# Mutating a nanobody against acylphosphatase

The target was acylphosphatase from Pseudomonadota, possibly a single domain of the protein.

Target sequence: MADTGRDAETAVRIIVRGRVQGVGYRAFVLSQAQARGIAGWVRNRRNGDVEAVFAGPGGAVKALCEICREGPPYAAVEALDIIPADRQELSEVDMQDRFVLRPTL

Starting nanobody, numbered sequentially along the chain: QVQLVESGGGLVQAGGSLRLSCAASGYTSSINWMGWYRQAPGKERELVAGIFIDIDLTYYADSVKGRFTISRDNAKNTVYLQMNSLKPEDTAVYYCAAYTRSNLDSLYWGQGTQVTVSS

The two are predicted to dock like this:
Amino acid sequence: MADTGRDAETAVRIIVRGRVQGVGYRAFVLSQAQARGIAGWVRNRRNGDVEAVFAGPGGAVKALCEICREGPPYAAVEALDIIPADRQELSEVDMQDRFVLRPTL
Amino acid sequence: QVQLVESGGGLVQAGGSLRLSCAASGYTSSINWMGWYRQAPGKERELVAGIFIDIDLTYYADSVKGRFTISRDNAKNTVYLQMNSLKPEDTAVYYCAAYTRSNLDSLYWGQGTQVTVSS
Repeated sequence: MADTGRDAETAVRIIVRGRVQGVGYRAFVLSQAQARGIAGWVRNRRNGDVEAVFAGPGGAVKALCEICREGPPYAAVEALDIIPADRQELSEVDMQDRFVLRPTL
Repeated sequence: QVQLVESGGGLVQAGGSLRLSCAASGYTSSINWMGWYRQAPGKERELVAGIFIDIDLTYYADSVKGRFTISRDNAKNTVYLQMNSLKPEDTAVYYCAAYTRSNLDSLYWGQGTQVTVSS
């Protein structure tokens, strides 16, 4: 079907570990995703991680993931896992076609 | 569905290199991500490297950054893990895994290939 990877819809789930809560990380992700036209969501996890789903054009998703490795100035990203988003995560994105903050889990 | 077959494991001295291959068959056009996990005895399986096939977006665990490289061939049916500067702590069974666009709830898994790094 679609064979041009950079233009194809891509959905990823990321898990960010480090000093990434309470340092403006979610606001940073929201701003960067909106600037790139990426749909999805970001939230804190109670274990200290930040979790997000990015859905959009593959090139934009890739760029957003790269910027998330650095994070905002006060963050210290120690690890960032990038894996495919699952069906439940994608269905939540499909409903809104926007990037939103989600409650902490 | 999708079947994954790993190859390339073996015994190697520390500092050496190995190249793992994972050949996919079945509904391979629906694969959107492939990756390598490893599991050492008594430890949990961990993601080592992954690649989103359509956009070549790659991931590496911190423990292997700079030493391991994931890649794919033009056919999109095979991914490779080039493992350089191997250390004894890289000893594990390495498993290939894949997601498809049609089944986002679970990974397809290979049977695994043993990598043993001797000092």

All structures here were modeled, so every effect on binding is a prediction and not a measurement.

## I55A

With the starting nanobody as the baseline, the first mutation shortened Ile55 in CDR2, which lay against the target's Thr10 and Gly58. The I55A variant showed reduced predicted binding and was dropped.

It had no reliable pose to inspect. Glycine leaves room for a neighbor's side chain, and alanine was probably too short to fill the space that isoleucine had occupied.

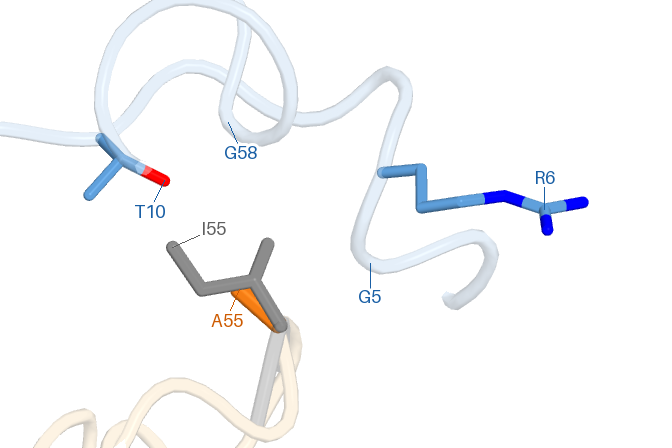
I55A overlaid on the earlier pose near target Gly5, Arg6, Thr10 and Gly58, with the old side chain in gray, the new one in orange and target residues in blue. Dashes in these pictures mark polar contacts in a single prediction; the text counts only contacts that most of the models share.

## D54N/Y99L

Asp54 in CDR2 only grazed the target's Arg6, while Tyr99 in CDR3 rested on its Pro84. Modeling suggested that D54N/Y99L greatly enhanced recognition of the target, and it became the baseline.

Asn54 brushed the target's Gly5, Arg6, Ala8 and Thr10, and Leu99 stayed on Pro84. The binder's Ile55 left Thr10 but formed a backbone hydrogen bond to Lys62, Leu57 gained Cys65 and Ile82, and Leu104 lost Asp86. The gain may have come from CDR2 settling more snugly, though neither mutation can be credited alone.

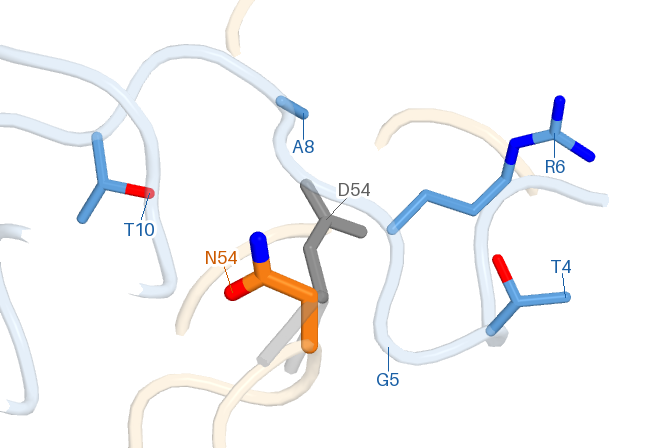
D54N beside target Thr4, Gly5, Arg6, Ala8 and Thr10.

## D56K

Asp56 in CDR2 made only glancing contact with the target's Lys62. With D56K, predicted binding went sharply downward, and the baseline stood.

No dependable complex emerged. Putting a positive charge beside a target lysine plausibly caused repulsion, which would explain how such a marginal contact could matter so much.

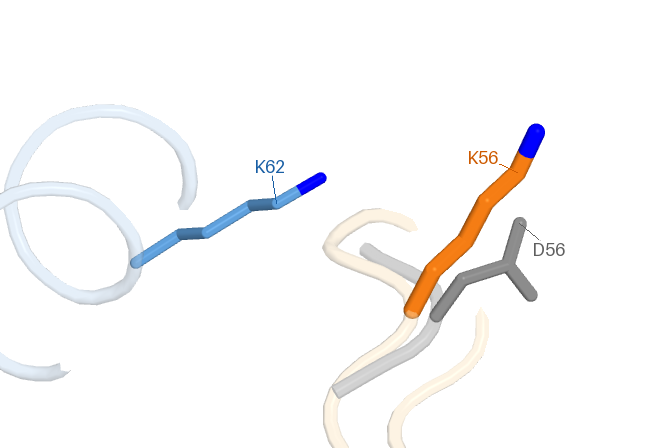
D56K next to target Lys62.

## Y59D/R101K

Tyr59 in CDR2 packed against the target's Asp81 and Ile82. Arg101 in CDR3 hydrogen-bonded to the backbone of the target's Ala85 and leaned on Leu90. The computed change for Y59D/R101K was a large decrease in binding, so neither mutation was kept.

The variant found no convincing pose. Aspartate removed a broad ring and put a negative charge near the target's Asp81, while lysine lacks arginine's spread of hydrogen-bond donors. Either could have contributed.

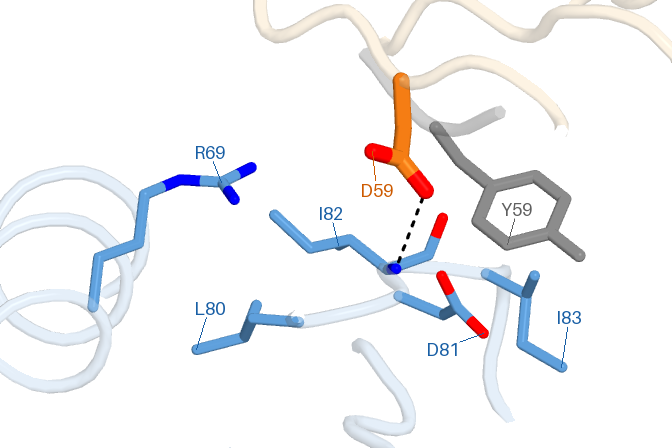
Y59D near target Arg69, Leu80, Asp81, Ile82 and Ile83.

## D105A

Asp105 in CDR3 lay against the target's Arg87 and formed a salt bridge with it. Under D105A, the interface was predicted to become stronger, and this variant took over as the baseline.

Ala105 still packed on Arg87. Elsewhere, the binder's Arg101 picked up Thr4 and its Tyr59 lost Ile82. These contacts do not clearly explain the gain. An exposed salt bridge can be worth little once the cost of stripping water from its charges is paid, so simple packing may have served better here.

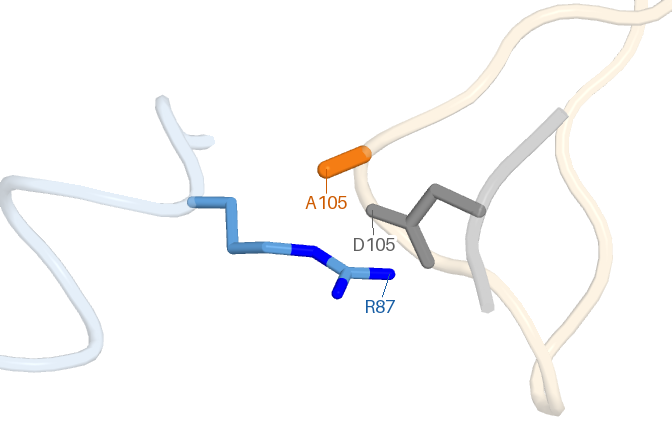
D105A beside target Arg87.

## F52Y/I53P

Phe52 in CDR2 sat on a hydrophobic patch formed by the target's Val12, Ile82, Ile83 and Pro84. Its neighbor Ile53 touched the target's Met1. The F52Y/I53P variant showed reduced binding in the model and was set aside.

Tyr52 hydrogen-bonded to the backbone of Ala11 and Ile83 and added packing on Thr10 and Ala11, but it left Pro84. Pro53 hardly reached Met1. The binder's Leu104 gained Leu90, while Arg101 lost Thr4. The new hydrogen bonds apparently failed to offset some other cost, perhaps burying a hydroxyl or constraining the loop with proline.

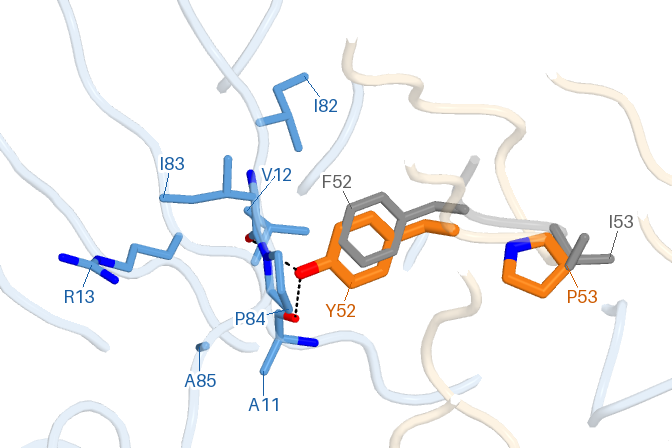
F52Y/I53P with target Ala11, Val12, Arg13, Ile82, Ile83, Pro84 and Ala85.

## F52Y/Y59Q

This variant paired the same mutation of Phe52, on its hydrophobic patch, with a change to Tyr59, which now lay on the target's Asp81 and Ile83. The model suggested that F52Y/Y59Q severely hindered recognition, and the baseline was unchanged.

There was no trustworthy pose. Tyr52 had allowed one in the previous variant, so suspicion fell on trading the ring at position 59 for a flexible, polar glutamine, although that mutation was never tested alone.

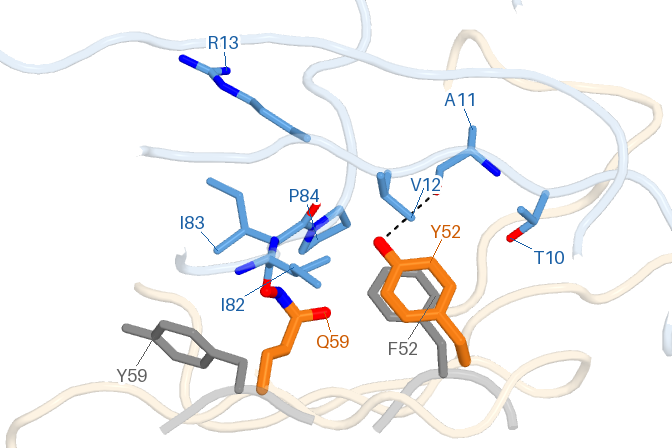
F52Y/Y59Q with target Thr10, Ala11, Val12, Arg13, Ile82, Ile83 and Pro84.

## W33F/L57Y

Trp33 in CDR1 rested on the target's Pro84, and Leu57 in CDR2 touched its Lys62, Cys65 and Ile82. With W33F/L57Y, predicted binding moved strongly upward, and both mutations joined the baseline.

The nanobody shifted on the target. Phe33 kept Pro84, while Tyr57 packed on Ile82 and hydrogen-bonded to its backbone. The binder's Asn32 gained a hydrogen bond to the backbone of Glu9, Ile55 gave up its bond to Lys62 and reached Ile82, and Arg101 moved from Thr4 to Glu9.

A strand's exposed backbone offers a well-positioned hydrogen-bond partner, and tyrosine can use it while covering a nearby hydrophobic side chain. The smaller ring at position 33 may have allowed the shift, but the two effects could not be separated.

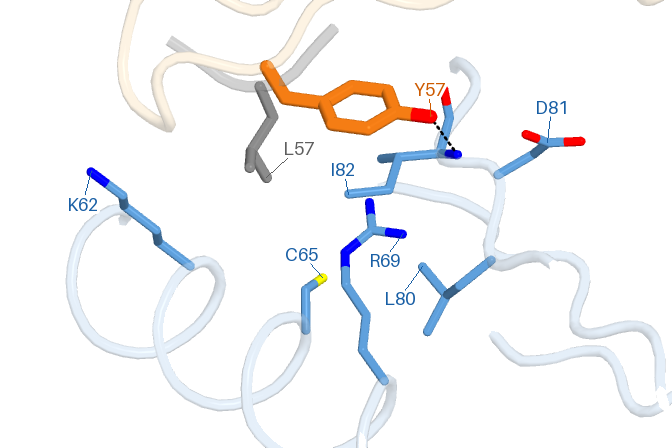
L57Y near target Lys62, Cys65, Arg69, Leu80, Asp81 and Ile82.

## Y59L

In the shifted pose, the binder's Tyr59 still covered the target's Asp81 and Ile83. The computed change for Y59L was a decrease in binding, so tyrosine stayed.

Leu59 held Ile83 but lost Asp81. In the framework, Asp62 lost a salt bridge to the target's Arg17, and Lys65 moved away from that same positive charge. Together with the aspartate and glutamine variants, this suggested that hydrophobicity helped at position 59, but that the breadth of a ring mattered too.

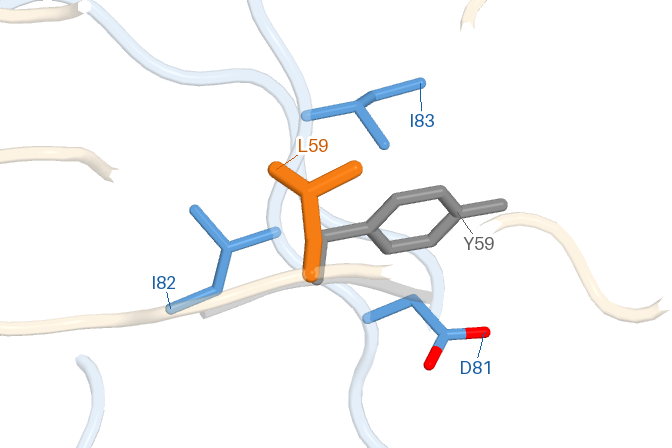
Y59L against target Asp81, Ile82 and Ile83.

## D56L/S106G

The binder's Asp56 still skimmed the target's Lys62, and Ser106 in CDR3 hydrogen-bonded to its Arg87. Under D56L/S106G, the modeled interface became weaker, and the pair was discarded.

Leu56 remained marginal, and Gly106 made no lasting contact. The binder's Asn54 gained a hydrogen bond to the backbone of Ala8, Arg101 moved from Glu9 to Ala8, and Leu104 lost Ala8. Losing the serine's hydrogen bond was a plausible cost, as were a floppier loop and the removal of a negative charge near Lys62.

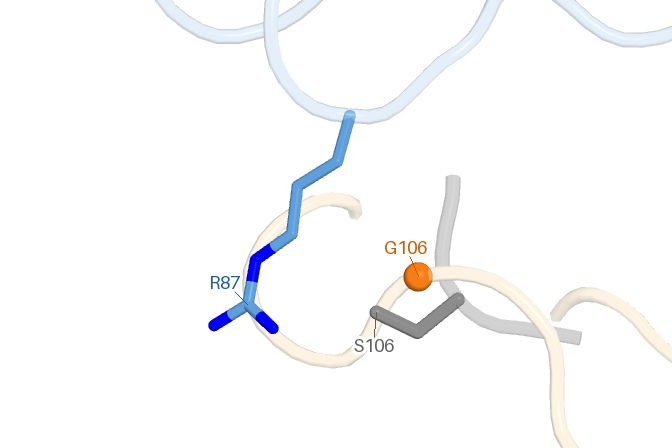
S106G beside target Arg87.

## L99I

Leu99 in CDR3 packed on the target's Pro84. The L99I variant showed essentially unchanged predicted binding, and the baseline kept leucine.

Ile99 made the same contact, and the only loss was the like-charge approach of the binder's Lys65 to the target's Arg17. The site seemed indifferent to branching in a hydrophobic side chain of this size.

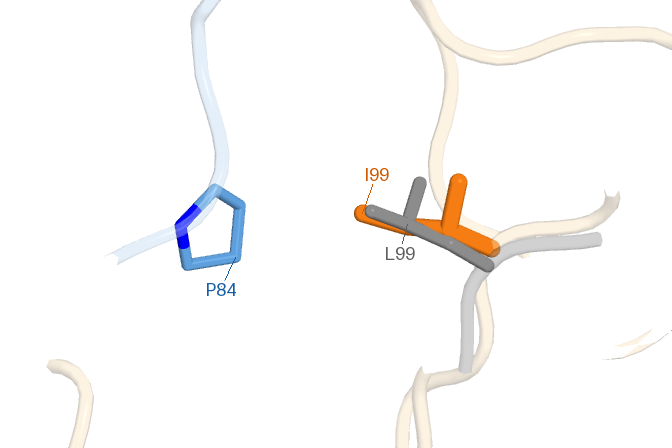
L99I against target Pro84.

## F33I

Phe33 in CDR1 also lay against the target's Pro84. The model suggested that F33I badly impaired recognition, and it went no further.

No reliable pose was found. Proline stacks well on aromatic faces, which both tryptophan and phenylalanine had offered. Isoleucine is hydrophobic too, but probably had the wrong shape.

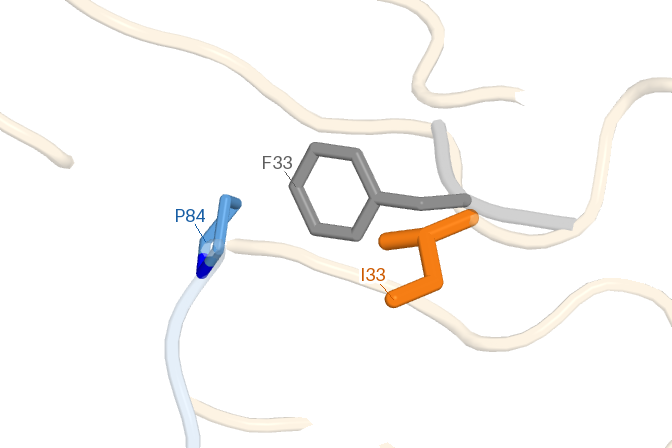
F33I overlaid on the earlier pose at target Pro84.

## L99W/A105Y

Both mutations enlarged CDR3 residues: Leu99 on the target's Pro84, and Ala105 on its Arg87 and Leu90. With L99W/A105Y, predicted binding moved downward, leaving the baseline in place.

Trp99 touched Thr10 instead of Pro84. Tyr105 kept Leu90 and reached Asp94 with packing and a hydrogen bond, but left Arg87, and the binder's Leu104 lost Ala11. One or both rings may have been too bulky to preserve the existing fit.

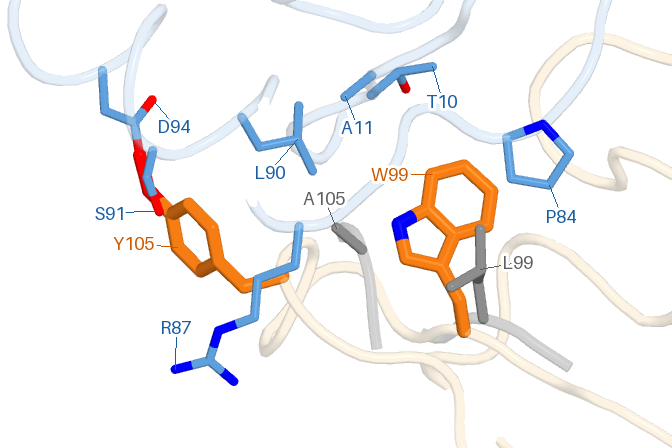
L99W/A105Y with target Thr10, Ala11, Pro84, Arg87, Leu90, Ser91 and Asp94.

## F33S

Here the binder's Phe33, on the target's Pro84, became a small polar residue. The computed effect of F33S was a steep decrease in binding, and phenylalanine was retained.

The complex could not be placed with confidence. Serine offers little surface to cover a proline, and the result strengthened the inference that position 33 needed an aromatic ring.

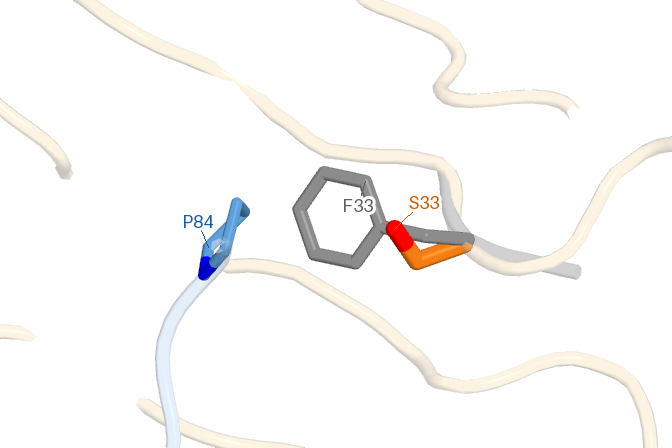
F33S overlaid on the earlier pose at target Pro84.

## I55N/L104I

Ile55 in CDR2 nestled against the target's Gly58, Lys62 and Ile82, while Leu104 in CDR3 lay along its Ala8, Glu9, Thr10 and Ala11. Under I55N/L104I, the interface was predicted to become much weaker, so the baseline held.

No credible pose remained. A polar asparagine probably suited the site of Ile55 poorly, consistent with the earlier loss from alanine. The different branching of Ile104 could also have contributed.

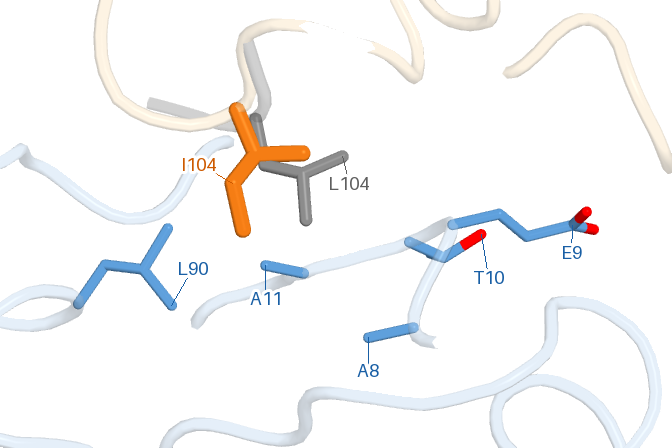
L104I overlaid on the earlier pose near target Ala8, Glu9, Thr10, Ala11 and Leu90.

## Y57K

The binder's Tyr57 both packed on the target's Ile82 and hydrogen-bonded to its backbone. The Y57K variant showed greatly reduced predicted binding and was not kept.

It gave no dependable pose. Lysine likely lost the ring's packing while bringing a positive charge toward the target's Lys62 and Arg69.

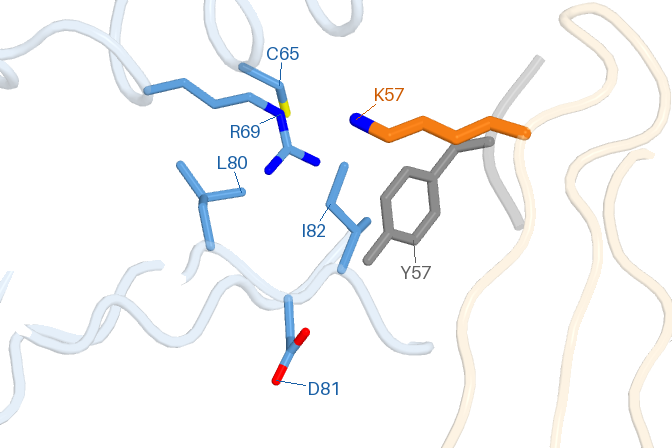
Y57K overlaid on the earlier pose near target Cys65, Arg69, Leu80, Asp81 and Ile82.

## L104F

The binder's Leu104, running along the target from Ala8 to Ala11, was next changed on its own. Modeling suggested that L104F made little difference to recognition, and leucine stayed.

Phe104 kept Glu9 and Ala11 and exchanged Ala8 and Thr10 for Leu90, while the binder's Ala105 lost Arg87. The larger hydrophobic group seemed to redistribute the packing without improving it.

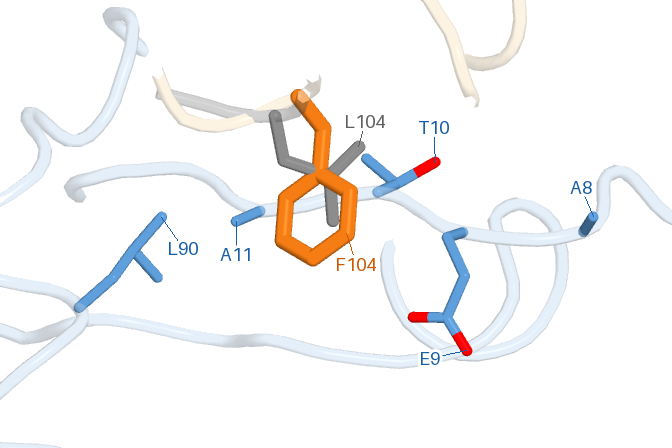
L104F with target Ala8, Glu9, Thr10, Ala11 and Leu90.

## L104E/S106Y

This variant changed Leu104, on the same stretch of the target, together with Ser106, the binder's hydrogen-bond partner for Arg87. With L104E/S106Y, the predicted direction of binding was downward, and neither mutation was adopted.

Glu104 made no steady contact, and Tyr106 only brushed Arg87. The binder's Leu99 came off Pro84 and its Ala105 came off Arg87, suggesting a general loosening of CDR3. Placing an acid near the target's Glu9 and losing the serine's hydrogen bond were both possible causes.

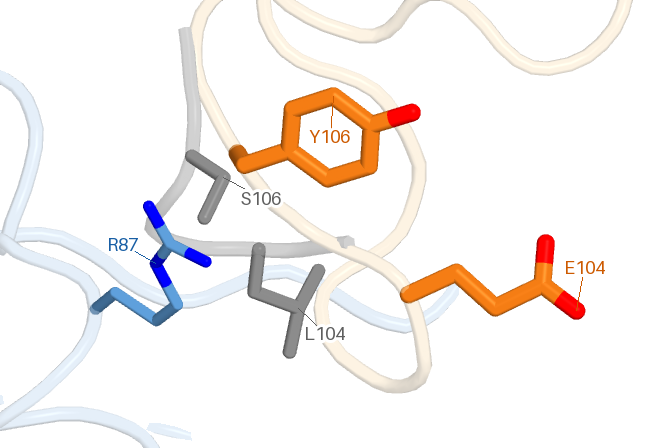
L104E/S106Y near target Arg87, with the earlier binder overlaid on the new pose.

## Y57L/L99V

The binder's Tyr57, which packed on and hydrogen-bonded to the target's Ile82, reverted to leucine, while Leu99, on the target's Pro84, was shortened. The computed change for Y57L/L99V was a decrease in binding, and the baseline stayed.

Leu57 touched Lys62 and Ile82 without the hydrogen bond, and Val99 scarcely reached Pro84. The binder's Ile55 regained its backbone bond to Lys62 but lost Ile82, Arg101 lost Glu9, and Leu104 lost Ala8. The interface seemed to drift partly back toward its older arrangement, though either mutation could have been responsible.

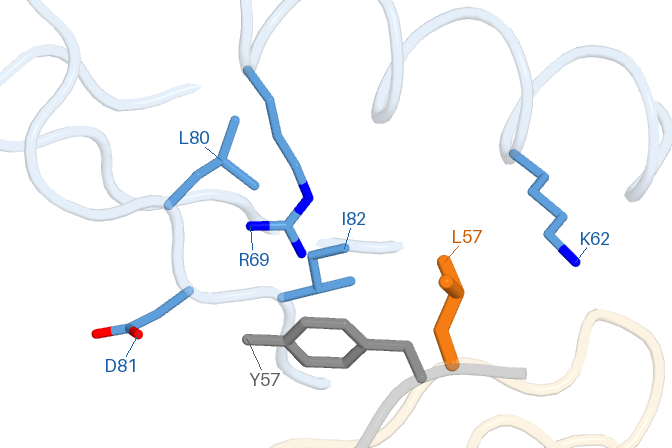
Y57L near target Lys62, Arg69, Leu80, Asp81 and Ile82.

## The resulting nanobody

The best design was W33F/D54N/L57Y/Y99L/D105A. It had a confidently modeled interface and was predicted to bind far better than the starting nanobody.

Final sequence: QVQLVESGGGLVQAGGSLRLSCAASGYTSSINFMGWYRQAPGKERELVAGIFINIDYTYYADSVKGRFTISRDNAKNTVYLQMNSLKPEDTAVYYCAALTRSNLASLYWGQGTQVTVSS

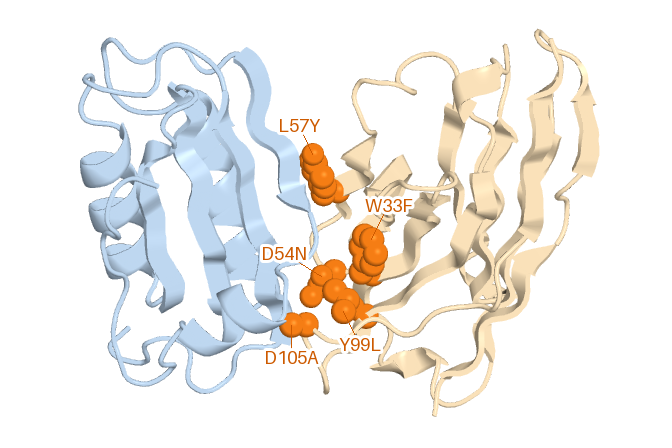
The final complex, with the target in pale blue, the binder in pale orange and the side chains that differ from the start as orange spheres.

## What this target wants from a binder

The predictions favored a largely aromatic surface over the target's Asp81 to Pro84. On the binder, Phe33 covered Pro84, Phe52 filled the patch from Val12 to Ile82, Ile83 and Pro84, Tyr57 engaged both the side chain and backbone of Ile82, and Tyr59 spanned Asp81 and Ile83. The framework's Leu47 added packing on Ile83.

Around those rings, the models preferred well-fitted hydrophobic residues on the binder: isoleucine at 55, leucine or isoleucine at 99, leucine or phenylalanine at 104, and alanine over aspartate at 105. Polar contacts completed the interface, with the binder's Asn32 bonding to the backbone of Glu9, Asn54 to Thr10 and Ser106 to Arg87, and its Asp62 pairing with Arg17.

The predictions argued most directly against removing the ring at binder position 33 or 59, shrinking Ile55, and placing lysine at 56 or 57. Paired mutations gave more tentative warnings against an acid at 104, more bulk at 99 and 105 together, and replacing Ser106. Extra hydrogen bonds did not guarantee better predicted binding, and they are best sought where the packing around the target's Ile82 and Pro84 stays intact.